The target is a DUF7678 domain-containing protein.

Target sequence: MWSEGSIKIGSDNFRYWVKHYNEGSQYGIDKGRISKLTLKRHGETVCNYDRGWDIEPADKSTATALAILMKDYN

Starting binder sequence: GAGMTVFNADGLTIVMISFDVEEELEALIREAAREHDDFVVAARVDVPSPDEDEEAIAARGEALAQRIVDENGITVKDIYVFDRVKDDNQ

A model of the two together, with the target as the first chain:
């Protein structure tokens, strides 16, 4: 199941796409329900998970956006 | 539905709030203020269509939450907004 939307943190605006399931798995973030996750800011991919970390958050606002998505979908 | 999830991220206490009507958001912000002295409100705003302007949605959510905290004399560290586009062939 795919969900998408946006997150505003201070002056940072992100778009997100999350593939998630009803149950956690070995492929999910922290064995959770999210198997794919992308965060983009101004067209740049700033976070990407695809059954393993590809691009980890490099700043505080991106990490906070990820934490929100994990609480919501993971 | 209306609900509150509290967690810590990057040294901040983040209070995520889901609501159906403005009165529910106000009630949950007031509850958070009774429990926490220093917190961020992260308001979830559900949108019916992916063609809604995300910056406008964020501005409305921020203005709503800011009005609530101001009217109630509540101080928050920041207001975040996140939305969800309907994902079943919207």
């Amino acid at each position: 199941m795919w969900s998408e939307g946006s997150i505003k943190i201070g002056s940072d605006n992100f778009r997100y796409w999350v593939k998630h399931y009803n149950e956690g798995s070995q492929y999910g973030i922290d064995k959770g329900r999210i198997s794919k996750l992308t965060l983009k800011r101004h067209g740049e991919t700033v976070c990407n998970y695809d059954r393993g970390w590809d691009i980890e958050p490099a700043d505080k606002s991106t990490a906070t956006a990820l934490a929100i998505l994990m609480k919501d979908y993971n | 539905g209306a609900g509150m999830t509290v967690f810590n991220a990057d040294g901040l206490t983040i209070v995520m709030i889901s609501f159906d009507v403005e009165e529910e958001l106000e009630a949950l912000i007031r509850e958070a203020a009774r429990e926490h002295d220093d917190f961020v409100v992260a308001a979830r705003v559900d949108v019916p269509s992916p063609d809604e302007d995300e910056e406008a949605i964020a501005a409305r959510g921020e203005a709503l939450a800011q009005r609530i905290v101001d009217e109630n004399g509540i101080t928050v560290k920041d207001i975040y907004v996140f939305d969800r586009v309907k994902d079943d062939n919207q």

All structures and binding changes here are computed rather than measured, and reflect how a structure prediction model rates each variant's interface.

## Round 1: Position 83

What happens on mutating the binder's aspartate 83 to proline?

The variant is predicted to bind far worse. In the parent, the best design so far, Asp83 on strand 4 makes backbone hydrogen bonds to target Ser6 and Tyr16. With proline, the binder cannot be placed reliably. Proline lacks a backbone NH, so it probably disrupts the pairing between binder and target strands.

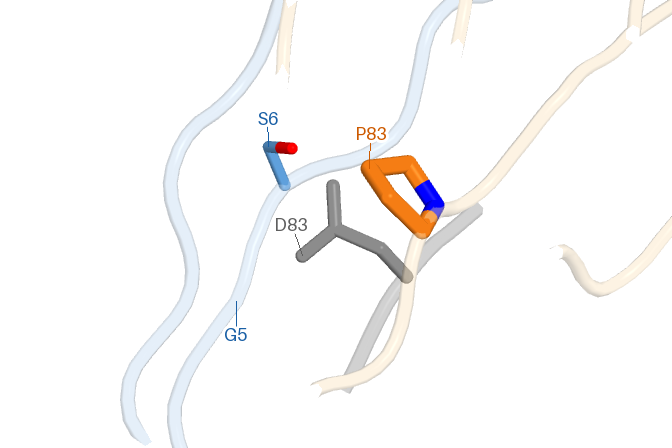
Aspartate 83 to proline, with the old side chain gray, the new one orange, and target Gly5 and Ser6 blue. In every panel, a dashed line is a polar contact in that particular model; the text counts only contacts that most of the models share.

## Round 2: Position 42

How does the binder respond to changing alanine 42 to glycine, in strand 3?

Predicted binding is reduced. Neither residue touches the target consistently, though binder Met16 loses its contact with target Lys71. Glycine may loosen the strand or leave a gap where the methyl group sat.

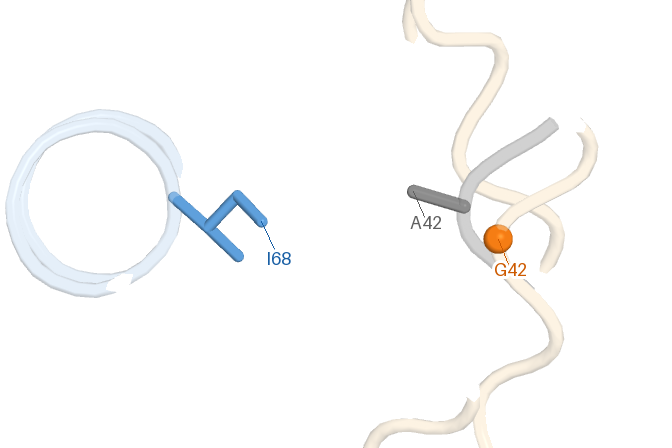
Alanine 42 to glycine, shown with target Ile68.

## Round 3: Position 14

What does mutating isoleucine 14 to histidine do in the binder's second strand?

The predicted effect is negative. Both side chains only graze target Thr64, but binder Met16 no longer rests against target Ile68. A polar ring may fit the local hydrophobic packing less well than isoleucine.

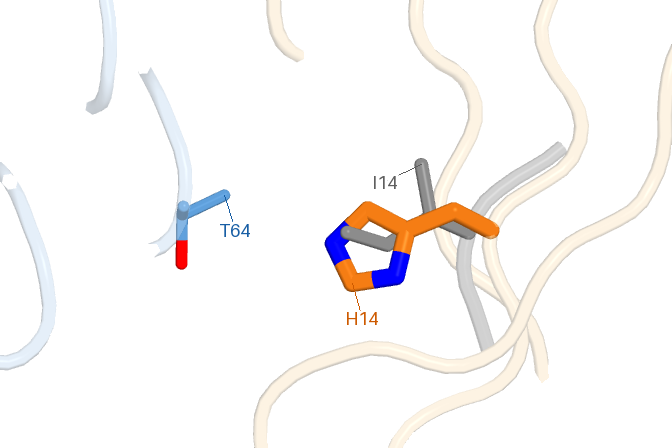
Isoleucine 14 to histidine, shown with target Thr64.

## Round 4: Position 84

What follows from changing arginine 84 to proline in binder strand 4?

Predicted binding is greatly reduced. Arg84 lies against target Tyr73, whereas proline only brushes that residue and its surroundings. Next door, binder Asp83 loses a hydrogen bond to target Ser6. Both the lost reach and a distorted strand could contribute.

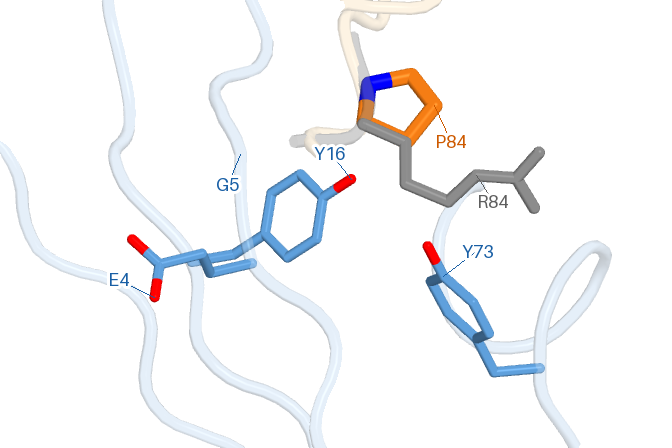
Arginine 84 to proline, with target Glu4, Gly5, Tyr16 and Tyr73.

## Round 5: Position 10

How does mutating aspartate 10 to valine, in a binder loop, turn out?

It is predicted to be beneficial, and this variant becomes the parent. Aspartate contacts only target Lys60, while valine also reaches Ala63 and Thr64 on the same helix. Their methyl groups and the hydrocarbon stem of lysine plausibly suit a nonpolar partner.

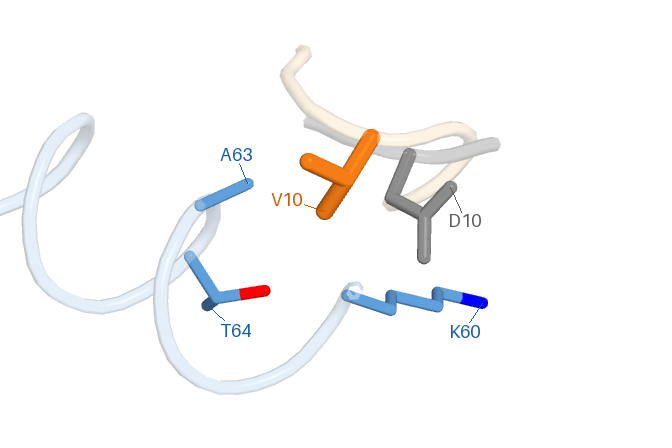
Aspartate 10 to valine, with target Lys60, Ala63 and Thr64.

## Round 6: Position 83

What is the effect of changing the binder's aspartate 83 to valine?

The design is predicted to bind far better and takes over as parent. Valine gives up some of aspartate's hydrogen bonds but keeps the backbone pairing with target Ser6. Binder Phe82 gains contact with target Tyr16, and binder Glu55 and Ala58 meet target Asn13 and Lys8, respectively. Compact, beta-branched valine favors strand geometry, which may steady this edge of the binder.

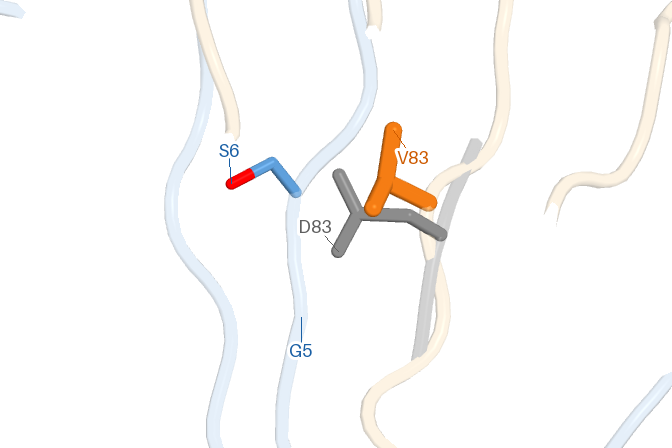
Aspartate 83 to valine, with target Gly5 and Ser6.

## Round 7: Position 59

What comes of mutating alanine 59 to aspartate in binder helix 2?

Predicted binding is essentially unchanged, and the parent stays. Either residue makes only glancing contact with target Lys8. The new carboxylate forms no salt bridge, so a nearby opposite charge is apparently not enough.

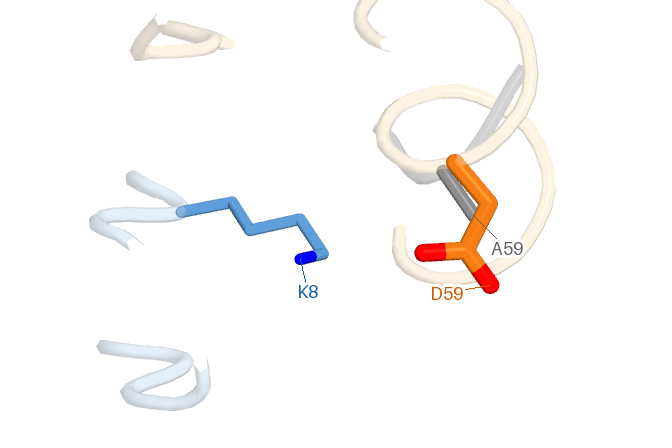
Alanine 59 to aspartate, shown with target Lys8.

## Round 8: Position 84

How does the binder fare on changing arginine 84 to asparagine?

The predicted effect is strongly negative. In this parent, Arg84 forms a salt bridge with target Asp72 as well as touching Tyr73. Asparagine instead hydrogen-bonds to target Tyr16 and Tyr73, while binder helix 2 loses contacts with target Ser6 and Asn13. A short, neutral amide seems a poor substitute for arginine's length and charge.

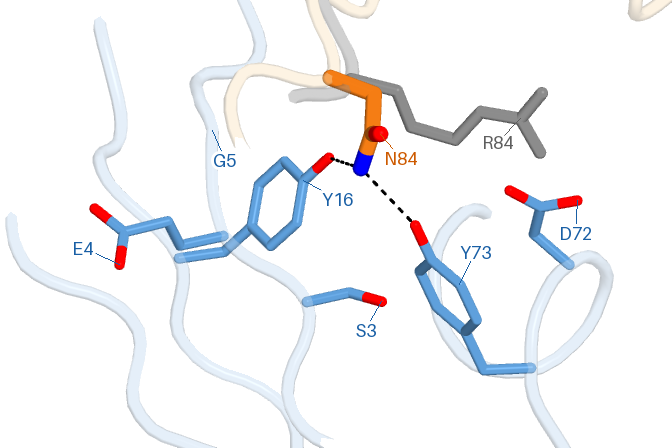
Arginine 84 to asparagine, with target residues including Tyr16, Asp72 and Tyr73.

## Round 9: Positions 14 and 84

What if the binder combines isoleucine 14 to histidine with arginine 84 to leucine?

This variant is predicted to bind far worse. Leu84 touches target Ile7 in place of Asp72 and Tyr73, and His14 stays at the fringe of target Thr64. The binder shifts, and its Phe7 leaves target Ile68 and Lys71. Losing the salt bridge probably matters, but histidine was also unfavorable alone, so both mutations may contribute.

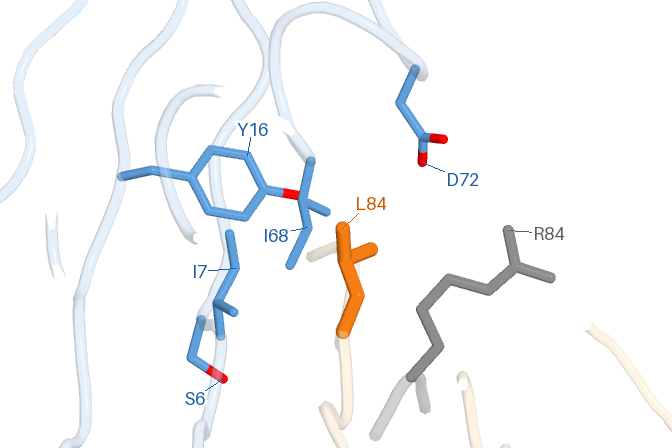
Arginine 84 to leucine, with the old binder overlaid on the new pose and target Ser6, Ile7, Tyr16, Ile68 and Asp72 drawn.

## Round 10: Position 83

Where does mutating the binder's valine 83 to glutamine lead?

Predicted binding is reduced. Glutamine preserves the backbone pairing and adds hydrogen bonds to target Ser6 and Tyr16, but binder Glu54 loses its hold on that serine. The longer side chain may compete with Glu54 while supporting the strand less well.

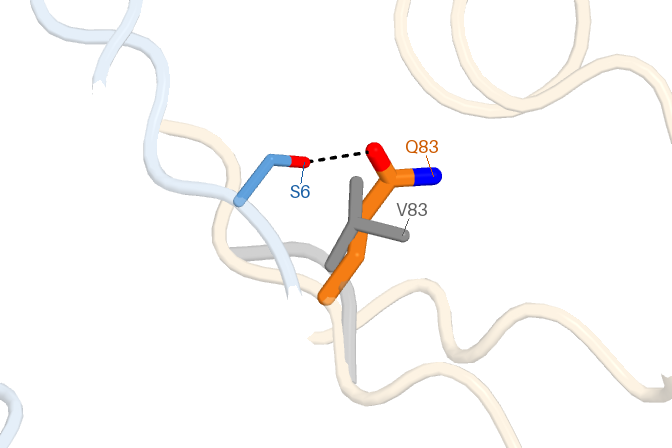
Valine 83 to glutamine, shown with target Ser6.

## Round 11: Position 83

And what of valine 83 to tyrosine at the same binder site?

It is predicted to be strongly deleterious. Tyrosine lies against target Gly5 and Ser6 with the backbone pairing intact, yet binder Glu54 and Glu55 lose contacts with target Ser6 and Asn13. The bulky ring may crowd helix 2 away from the target.

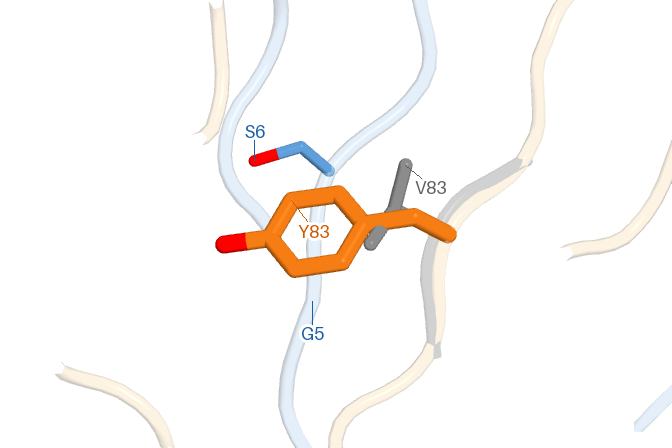
Valine 83 to tyrosine, with target Gly5 and Ser6.

## Round 12: Position 12

What does changing leucine 12 to glutamate do in binder strand 2?

The mutation is predicted to be neutral and is not kept. Glutamate retains leucine's contact with target Lys60 and adds a salt bridge, while binder Val10 loses touch with target Thr64. These changes may cancel, or competition from water may make the bridge worth little.

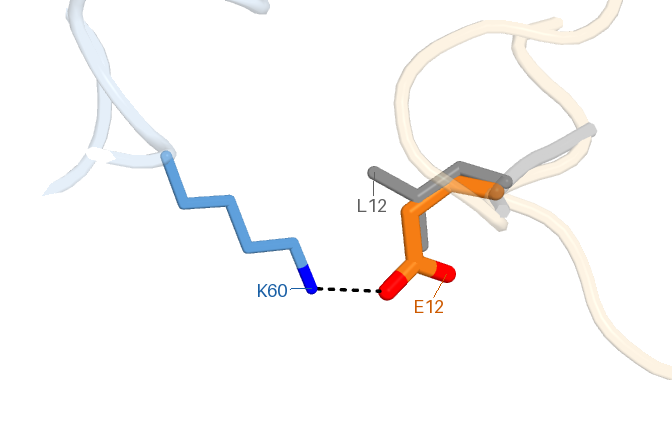
Leucine 12 to glutamate, shown with target Lys60.

## Round 13: Positions 16 and 84

How do methionine 16 to glycine and arginine 84 to glutamate act together in the binder?

Predicted binding is sharply reduced. Glycine removes the light contacts that Met16, on strand 2, makes with target Ile68, Lys71 and Asp72. Glu84 reaches target Ile7 and Tyr16 but puts a negative charge near Asp72, and the binder docks differently. Repulsion is a plausible cause, though it cannot be separated from the loss of methionine.

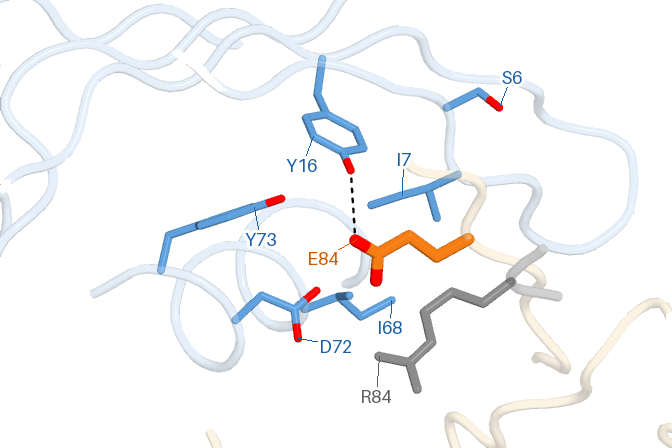
Arginine 84 to glutamate, with the old binder overlaid on the new pose and target residues including Ile7, Tyr16 and Asp72.

## Round 14: Positions 54 and 82

What results from pairing glutamate 54 to aspartate with phenylalanine 82 to tryptophan in the binder?

Predicted binding is about the same, so the parent remains. On helix 2, the shorter Asp54 still hydrogen-bonds to target Ser6 but loses the salt bridge to Arg15. On strand 4, Trp82 occupies phenylalanine's site among target Ile7, Tyr16 and Ile68, trades Leu69 for Tyr73, and hydrogen-bonds to Tyr16. Gains may offset losses, but neither mutation is tested alone.

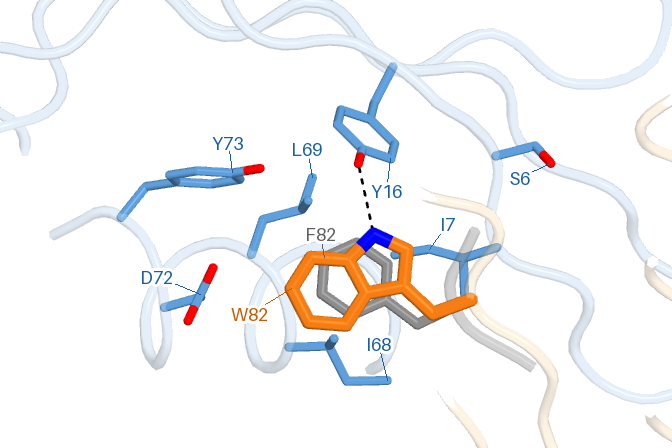
Phenylalanine 82 to tryptophan, with target residues including Ile7, Tyr16, Ile68, Leu69 and Tyr73.

## Round 15: Positions 80 and 83

What happens when binder strand 4 carries both tyrosine 80 to tryptophan and valine 83 to serine?

The design is predicted to bind much worse. Trp80 keeps tyrosine's contacts with target Ile9 and Thr64 and adds Ile68. Ser83 hydrogen-bonds to target Ser6 and Tyr16, much as aspartate did, and helix 2 loses contacts with target Ser6, Lys8 and Asn13. Earlier rounds suggest that removing valine is costly, although tryptophan may share the responsibility.

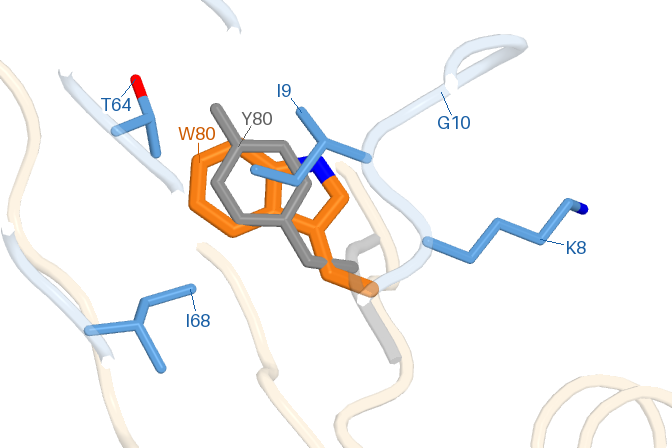
Tyrosine 80 to tryptophan, with target residues including Ile9, Thr64 and Ile68.

## Round 16: Position 7

How does mutating phenylalanine 7 to aspartate play out in binder strand 1?

The predicted effect is large and negative. Phenylalanine covers target Ile68 and Lys71, whereas aspartate touches only the lysine and forms no salt bridge. A small, charged group probably cannot replace the ring's hydrophobic contact with this helix.

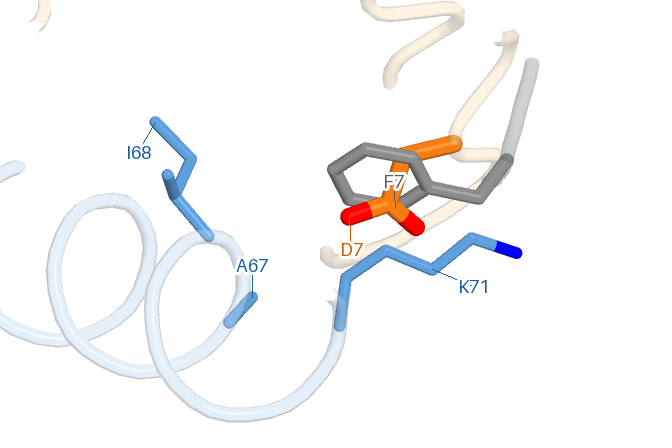
Phenylalanine 7 to aspartate, with target Ala67, Ile68 and Lys71.

## Round 17: Positions 42 and 45

What do alanine 42 to valine and valine 45 to isoleucine do together in binder strand 3?

Predicted binding is improved, and both mutations pass into the parent. Val42 reaches target Ile68, which alanine does not consistently touch, while position 45 makes no lasting target contact before or after. Filling space beside Ile68 is a reasonable explanation that fits the glycine result, but Ile45 could also help within the binder's fold.

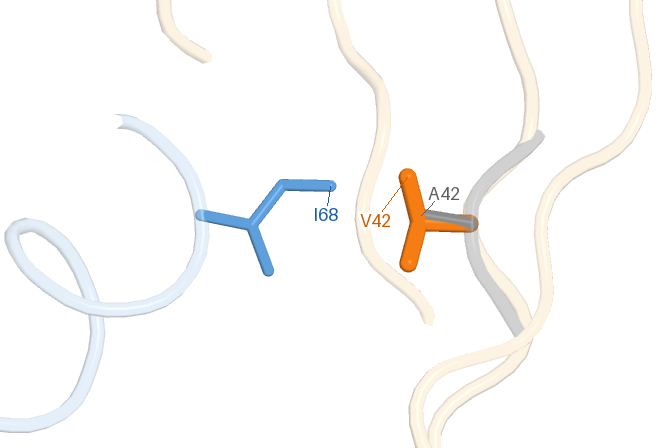
Alanine 42 to valine, shown with target Ile68.

## Round 18: Position 55

What is the effect of changing glutamate 55 to aspartate in binder helix 2?

It is predicted to be neutral, and the parent is retained. Glutamate rests against target Asn13, which the shorter aspartate hardly reaches. That contact therefore seems to contribute little.

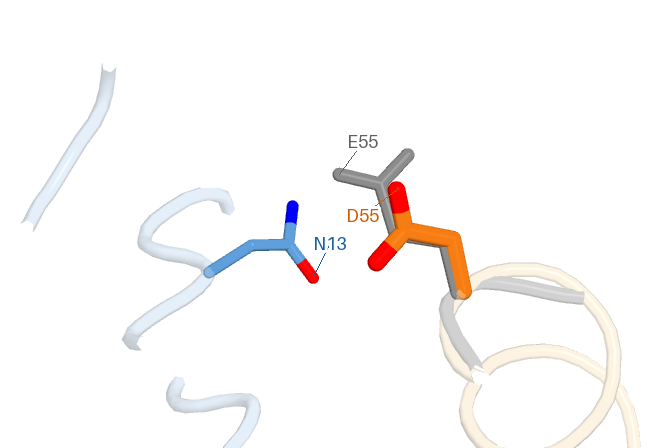
Glutamate 55 to aspartate, shown with target Asn13.

## What the predictions favor

The best design comes from round 17 and is predicted to bind far better than the start, with a confidently modelled interface. It carries aspartate 10 to valine, alanine 42 to valine, valine 45 to isoleucine and aspartate 83 to valine.

Final binder sequence: GAGMTVFNAVGLTIVMISFDVEEELEALIREAAREHDDFVVVARIDVPSPDEDEEAIAARGEALAQRIVDENGITVKDIYVFVRVKDDNQ

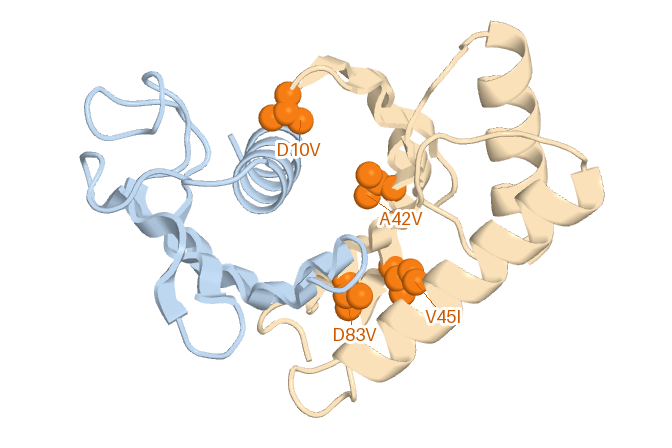
The final complex, with the target pale blue, the binder pale orange, and side chains that differ from the start as orange spheres.

The predictions favor a binder strand that pairs with the target's, joining the backbones of binder Val81, Val83 and Val85 to target Lys8, Ser6 and Glu4. Compact, branched valine is the best residue tried at 83. At 84, the preference is for long, positively charged arginine, which joins binder Arg44 in bridging to target Asp72.

The target's helical face favors nonpolar partners: binder Phe7 and Phe82 around target Ile68, probably helped by Val42, and binder Val10 beside target Ala63 and Thr64. Binder Tyr80 covers target Ile9, while binder Glu54 and Glu62 complement target Arg15 and Lys8.

The predictions argue against proline or glycine at the strand positions tested, polar replacements at binder positions 7 and 14, bulky or polar residues at 83, and any tested replacement of Arg84. Extra hydrogen bonds or salt bridges do not by themselves bring better predicted binding.